Substitutions in a minibinder against a Sphingomonas endonuclease

A lone cysteine sits in a loop beside the binding site of this target, a Uma2 family endonuclease from Sphingomonas. The binder has 93 residues. All structures and binding effects here are predictions from modelled interfaces, and none is measured.

Target sequence: MLSPVEYPLLSAEDFLDINFGDRKAELDNGVIRMMAGGTARHVLVQGNILVALASRLRDSDCTPFTSIMAAQTHAYSVRYPDVTIYRSGSGREHDDARAFDDPVVIFEVMSAGTSRTNLVVKLEEYTALESVDTIVFVDIARERLRVIQRTGVGA

Starting binder: RLSLAEWIAAALDDILDLLGSELDPPDDDDDIFSPLRALARRSSGVTRVVIDFDLRGEEVVVTLFGDDDDDDDDDDERVIRRYRFRFSELRRR

Modelled complex:
């Protein structure tokens, strides 16, 4: 980054080519947002979700991915949900892919420091993706689980 | 009383059964999500189902949303119906 100007909007394509080194960032409507690390409890919950999914989905056409795999929600936003599920049968040429735009199930783990305003924006983005069947929010601090599911007919 | 991690693991199994039910018919009625989804599918005009689990209160709230408003203004989805269940009312284990 050579420009001191911080307001130019970035496309998802250009964002995915940026090397942030040891830092983690997401793209929020063309604006780079640096991401904080998770607590041990956050990571433990994320890991439990991944282990349960991997075991249960072993013989299916669905594959769970960790938060390293990007979900491109539109041309100007790139997210890293804690766990996402994709169908493997849509394309076998994704071995080198750094982002997918067709998640089926999205899990977001929230801790006490998580912004509620940012979650509203993400929810709107995820529900706009026609591939998304189910979104799960895990609220560690409040011990609540919210499942949002598109109806199977006419959705 | 289950810890949060144990509850998420149990709920995750139910969520995975729900995903399987979207692909295949459910094979029994022990799945906590299957009755709730069947309810949503029979409700005319439902476009989204939100299920809120409160682990401390041991209750589930199901909210059925619909697109009754044919003018697509911001945040236009309306609550059509809301149900509240105790965990004991849903689980048969």
């Amino acid at each position: 980054m050579l420009s001191p100007v911080e307001y130019p909007l970035l496309s998802a394509e250009d964002f995915l080519d940026i090397n942030f080194g040891d830092r983690k960032a997401e793209l929020d409507n063309g604006v780079i947002r640096m991401m904080a690390g998770g607590t041990a409890r956050h990571v433990l919950v994320q890991g439990n979700i991944l282990v349960a999914l991997a075991s249960r989905l072993r013989d299916s056409d669905c594959t769970p991915f960790t938060s390293i795999m990007a979900a491109q929600t539109h041309a100007y936003s790139v997210r890293y949900p804690d766990v996402t599920i994709y169908r493997s049968g849509s394309g076998r040429e994704h071995d080198d892919a750094r982002a997918f735009d067709d998640p089926v199930v999205i899990f977001e783990v929230m801790s006490a420091g998580t912004s509620r305003t940012n979650l509203v924006v993400k929810l709107e983005e995820y529900t706009a993706l026609e591939s998304v069947d189910t979104i799960v929010f895990v609220d560690i601090a409040r011990e609540r689980l919210r499942v949002i599911q598109r109806t199977g007919v006419g959705a | 009383r289950l810890s949060l991690a144990e509850w998420i693991a149990a709920a995750l199994d139910d969520i995975l059964d729900l995903l399987g039910s979207e692909l295949d018919p459910p094979d029994d009625d022990d799945d906590i999500f299957s009755p709730l989804r069947a309810l949503a599918r029979r409700s005319s005009g439902v476009t989204r189902v939100v299920i809120d689990f409160d682990l401390r209160g041991e209750e589930v709230v199901v909210t059925l949303f619909g697109d009754d408003d044919d003018d697509d203004d911001d945040d236009d989805e309306r609550v059509i119906r809301r149900y509240r269940f105790r965990f004991s009312e849903l689980r048969r284990r």

The binder's first helix lies across a hydrophobic surface that includes target Val45, Ile49, Val105 and Phe107. Its first strand pairs with the target strand around Leu145 and Val147. Each round alters the parent sequence, meaning the best design so far.

Round 1. Would Leu12Glu with Leu16Gly hurt how this binder sticks to the target?

Result: No, likely no real effect is predicted, and the parent sequence stays. In the first helix, Leu12 rests on target Ile49, Ala52 and Phe107, and Leu16 on Leu53 and Arg56. Neither replacement keeps a steady contact, and these losses do not explain the tie. The binder also shifts position, so this says little about either leucine in the original pose.

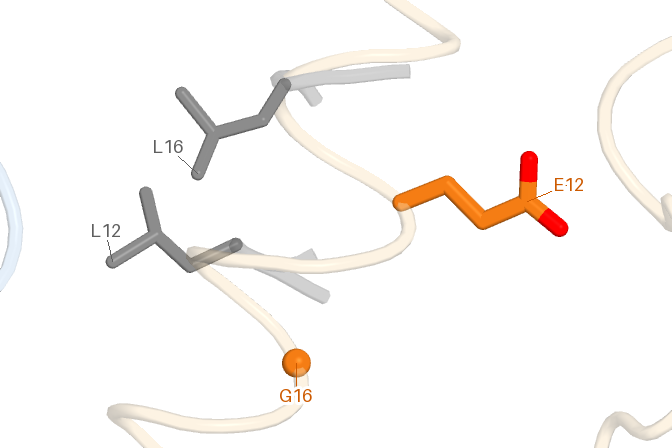
Leu12Glu and Leu16Gly with the old binder overlaid on the new pose, old side chains gray and new ones orange; target residues, blue in close-ups, are too distant to appear. In every panel, a dashed line is a polar contact in that particular model; the discussion ignores those that don't recur across predictions.

Round 2. Will the target be bound less tightly after Leu18Asn and Asp54Glu?

Result: Yes, less tightly in the model, and both are dropped. Helix position 18 loses its contact with target Gln149. On the strand, Asp54 forms a salt bridge with target Arg144, whereas the longer glutamate only grazes Glu143, a like charge. Either loss could be responsible.

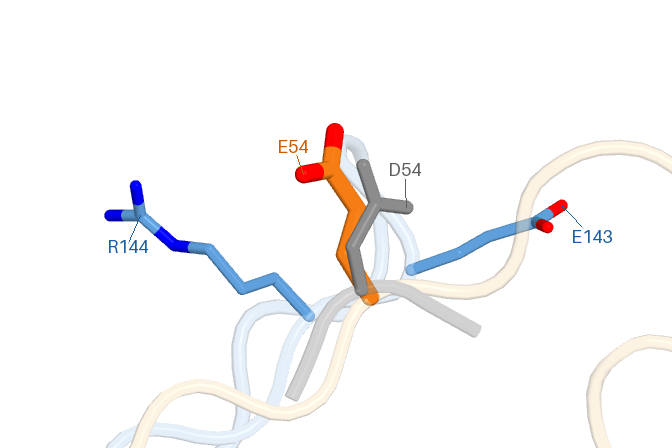
Asp54Glu with target Glu143 and Arg144.

Round 3. Does binding survive Ile51Val intact?

Result: Yes, it is predicted to stay about the same, and Ile51 is retained. This strand residue hydrogen-bonds to target Val147 backbone to backbone, which valine does equally well.

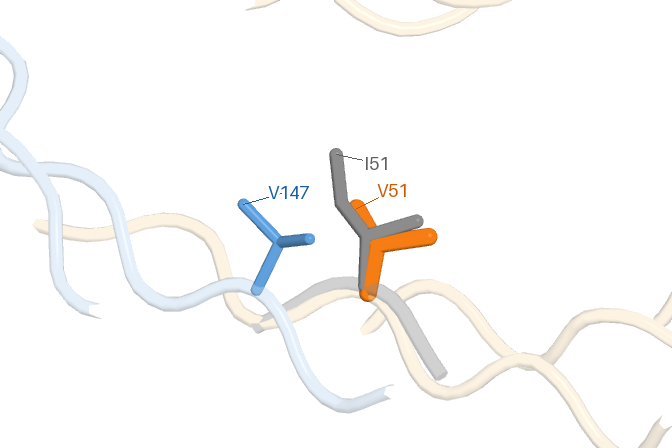
Ile51Val with target Val147.

Round 4. What is the binding outcome of Glu22Arg with Leu55Tyr?

Result: Improved binding is predicted, and both enter the parent sequence. Glu22, late in the first helix, sits near the like charge of target Asp133. Arginine makes a salt bridge there, lies against Gln149 and hydrogen-bonds to the backbone of Arg150. In the loop after the strand, Tyr55 keeps leucine's backbone bond and packing with target Glu143. Relief of repulsion is the likelier cause, though neither substitution is tested alone.

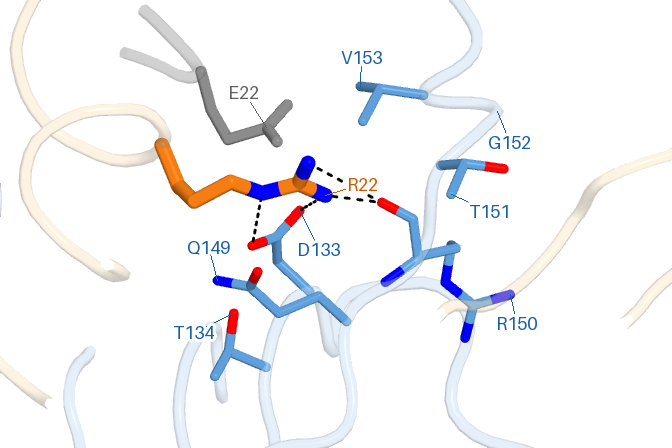
Glu22Arg with nearby target residues, including Asp133, Gln149 and Arg150.

Round 5. How does the Leu4Trp, Leu23Phe variant fare against the parent sequence?

Result: It is predicted to fare about equally, and neither is kept. At the start of the helix, Leu4 touches target Arg41, and tryptophan adds Leu44 and Val45. At the far end, Phe23 keeps target Val105 but trades Cys62 for Val104 and Asp133. The two changes may be neutral or may offset each other.

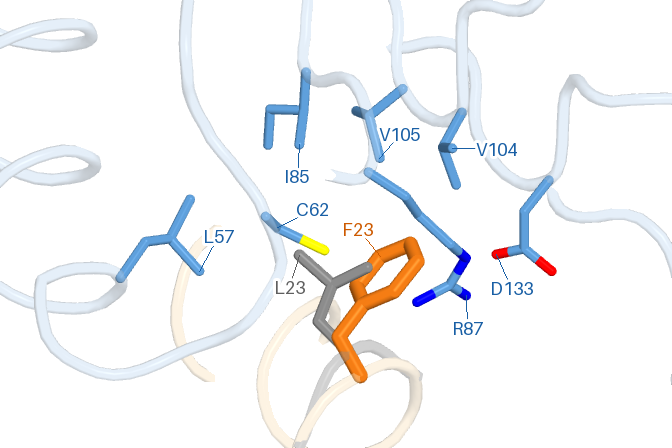
Leu23Phe with target residues including Cys62, Val104, Val105 and Asp133.

Round 6. How would Asp14Lys with Leu19Phe change the interaction?

Result: They are predicted to weaken it, so both are discarded. Helix residue Asp14 only brushes target Leu145, and lysine finds no steady partner. Leu19 fits against target Val105 and Thr134; phenylalanine gives up Thr134 for Ile85, while binder Arg22 stops packing on Asp133. The ring may be too bulky here, but the charge reversal could also contribute.

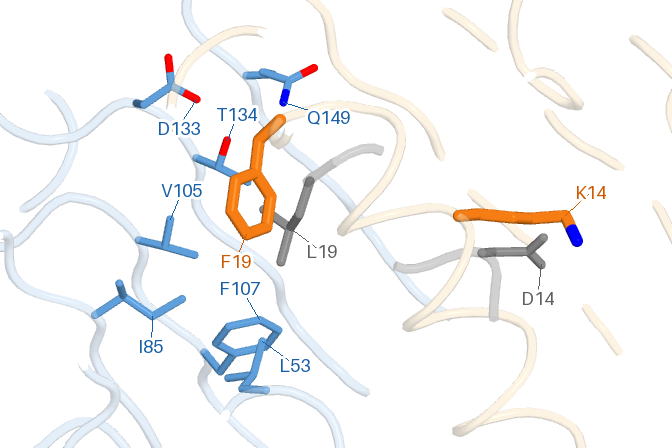
Leu19Phe and Asp14Lys with target residues including Ile85, Val105 and Thr134.

Round 7. Would Leu4Phe hurt the binder's hold on the target?

Result: No, the model says it should help, and it is carried forward. Phenylalanine keeps leucine's contact with target Arg41 and extends to Val45, plausibly covering more nonpolar surface. Tryptophan reaches both in round 5 without a net gain, but Leu23Phe clouds that comparison.

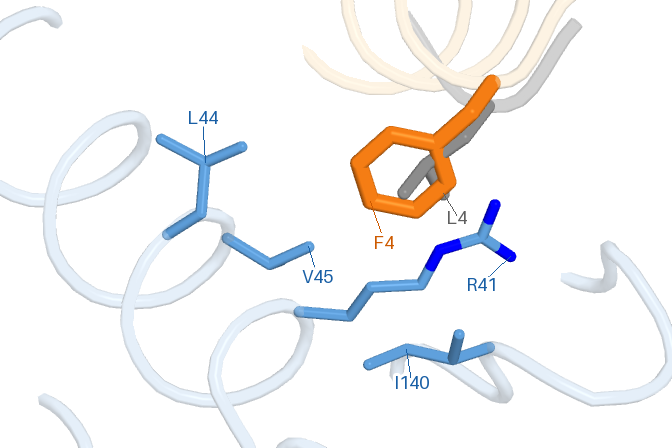
Leu4Phe with target Arg41, Leu44, Val45 and Ile140.

Round 8. Will the target be held less tightly after Ala40Tyr?

Result: No, about equally tightly by prediction, and alanine stays. In the second helix, Ala40 just reaches target Thr151, while tyrosine packs against it. Extra bulk beside this polar loop residue seems to offer little.

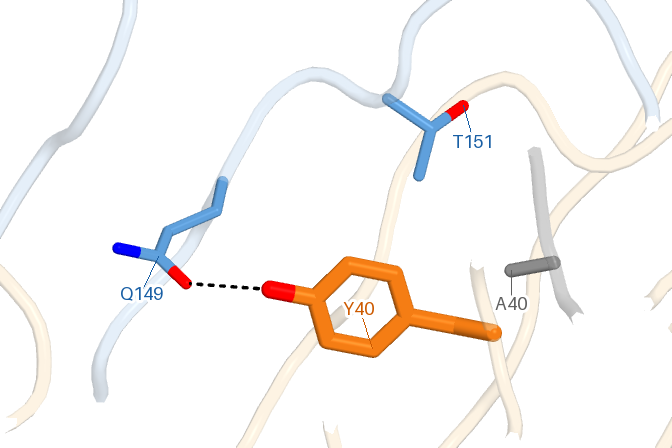
Ala40Tyr with target Gln149 and Thr151.

Round 9. Does binding survive Ile8Trp?

Result: Yes, it is computed to be essentially unchanged, and Ile8 remains. This first-helix isoleucine rests on target Val45. Tryptophan also reaches Asn48, Ile49 and Val138, and hydrogen-bonds to Asn48. However, binder Trp7 loses Val138 and Leu12 loses Asn48, so the ring may largely take over its neighbours' contacts.

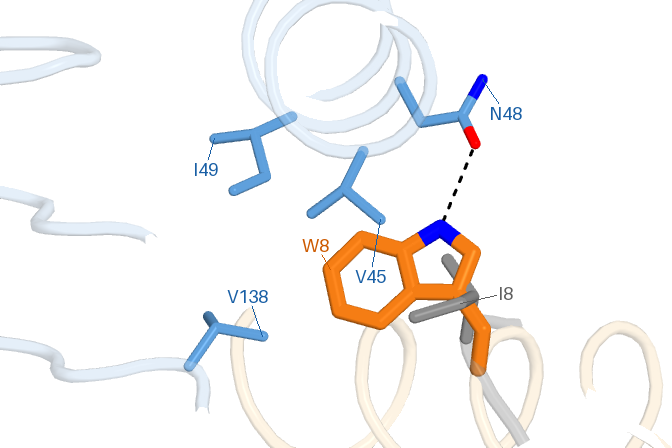
Ile8Trp with target Val45, Asn48, Ile49 and Val138.

Round 10. What becomes of binding with Ala5Glu and Val49Met?

Result: Improved binding is predicted, and both join the parent sequence. Helix position 5 has no steady target contact before or after, and strand position 49 keeps its backbone bond to target Gln149. Binder Ala40 and Val46 now pack against target Thr151, hinting at an indirect adjustment. The substituted residues' own contacts do not explain the gain.

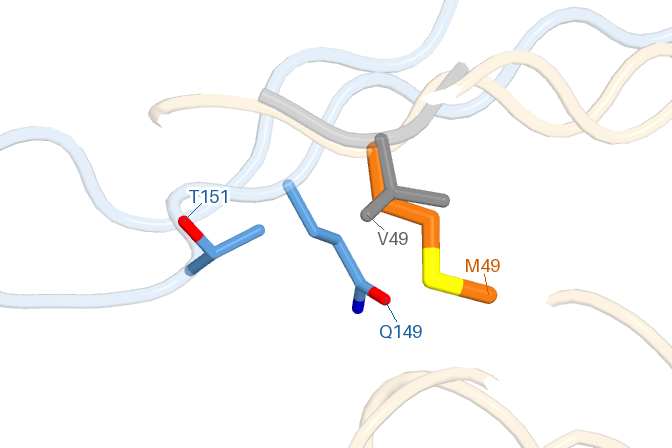
Val49Met with target Gln149 and Thr151.

Round 11. How does the Ile8Tyr, Ala40Asp variant compare with the parent sequence?

Result: It fares worse in the model, and neither is adopted. Tyr8 keeps target Val45 and adds Asn48, while Asp40 touches Thr151 as alanine does. Elsewhere, binder Leu12, Leu16 and Asp54 lose packing on target Asn48, Arg56 and Arg144, respectively. Since tryptophan is tolerated at position 8, size alone is an unlikely cause. The tyrosine hydroxyl or the new charge may be poorly accommodated.

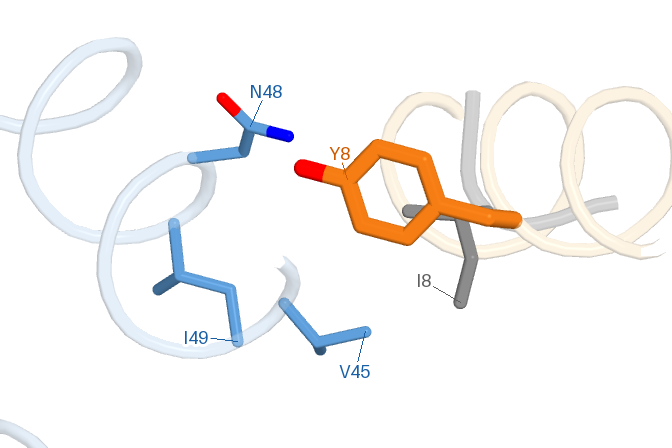
Ile8Tyr with target Val45, Asn48 and Ile49.

Round 12. How would Arg48Gln change the interaction?

Result: Probably very little, according to the model, so Arg48 stays. This strand arginine lies against target Thr127 without a salt bridge. Glutamine only skims Thr127, Ile148, Gln149 and Thr151, suggesting that the charge matters little.

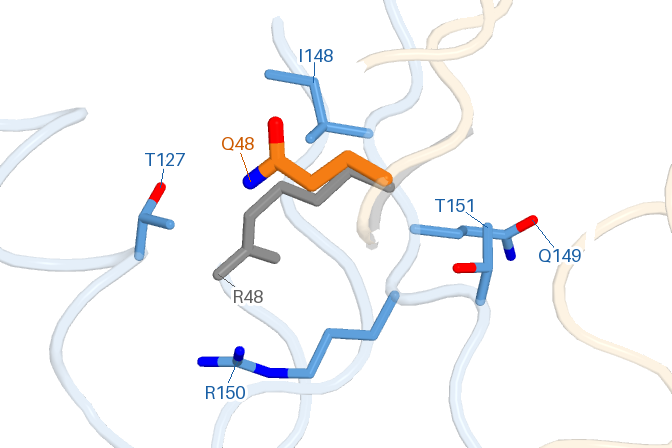
Arg48Gln with target residues including Thr127, Ile148, Gln149 and Thr151.

Round 13. Would Leu16Ala hurt binding?

Result: Yes, it is predicted to hurt, and leucine is retained. Alanine still touches target Arg56 but offers less surface. Farther along the helix, binder Arg22 loses its backbone bond to target Arg87, and Leu23 loses Leu57. Leucine may help seat this end of the helix in the present pose. Glycine carries no net cost in round 1, but that involves an earlier parent, a second substitution and a shifted pose.

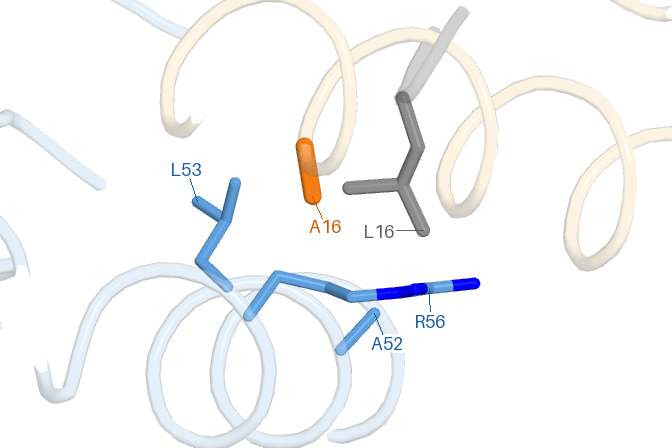
Leu16Ala with target Ala52, Leu53 and Arg56.

Round 14. Will the target be bound less tightly after Leu19Ile?

Result: No, the prediction is about level, and Leu19 stays. Isoleucine preserves the contacts with target Val105 and Thr134 and adds Phe107, although binder Arg22 loses some contact nearby. Alongside round 6, this suggests that a leucine-sized aliphatic group suits the spot.

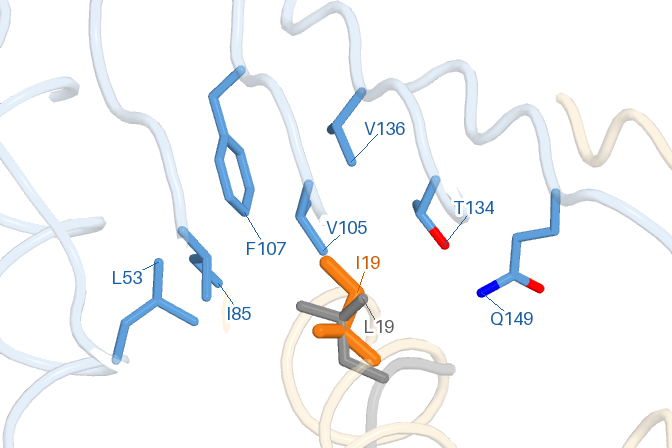
Leu19Ile with target residues including Val105, Phe107 and Thr134.

Round 15. Does binding survive Leu12Val with Asp54Tyr intact?

Result: No, it is predicted to weaken greatly, and both are rejected. Val12 keeps target Ile49 but exchanges Asn48 for Ala52 and Leu53. Tyr54 lies against target Arg144 but cannot form the salt bridge. Binder Phe4 also leaves target Arg41 and Val45, suggesting that the helix sits differently. Both variants that lose the Arg144 salt bridge this way fare worse, though neither isolates position 54.

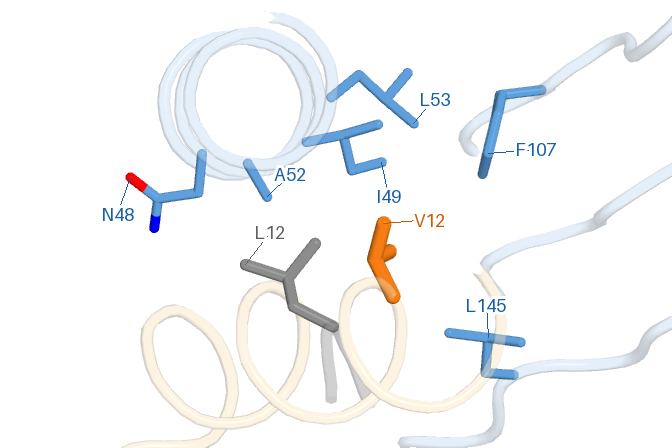
Leu12Val with target residues including Asn48, Ile49, Ala52 and Leu53.

The best design is the one from round 10, carrying Leu4Phe, Ala5Glu, Glu22Arg, Val49Met and Leu55Tyr. It is predicted to bind far better than the start, with a confidently modelled interface.

Final binder: RLSFEEWIAAALDDILDLLGSRLDPPDDDDDIFSPLRALARRSSGVTRMVIDFDYRGEEVVVTLFGDDDDDDDDDDERVIRRYRFRFSELRRR

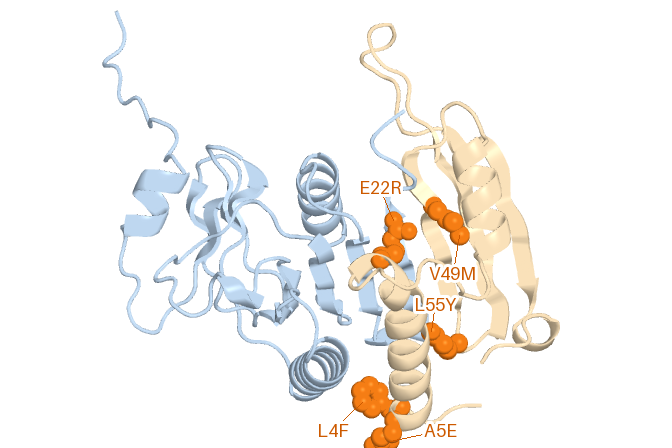
The final complex, with the target pale blue, the binder pale orange and side chains that differ from the start as orange spheres.

For this target, the predictions favor a helix with a hydrophobic face: phenylalanine at binder position 4 against target Arg41 and Val45, leucine at 16 against Arg56, and leucine or isoleucine at 19 against Val105. Binder Trp7, Ile8, Leu12, Ile15 and Leu23 complete that face. They also favor arginine at 22 opposite target Asp133, and a strand whose backbone pairs along target Glu143 to Thr151, with Asp52 and Asp54 facing target Arg146 and Arg144.

Extra bulk at binder positions 8 and 40 brings no predicted gain, and shrinking Leu16 to alanine is disfavored. On the weaker evidence of paired substitutions, the predictions also argue against an acid at 22, a ring at 19 and replacing Asp54.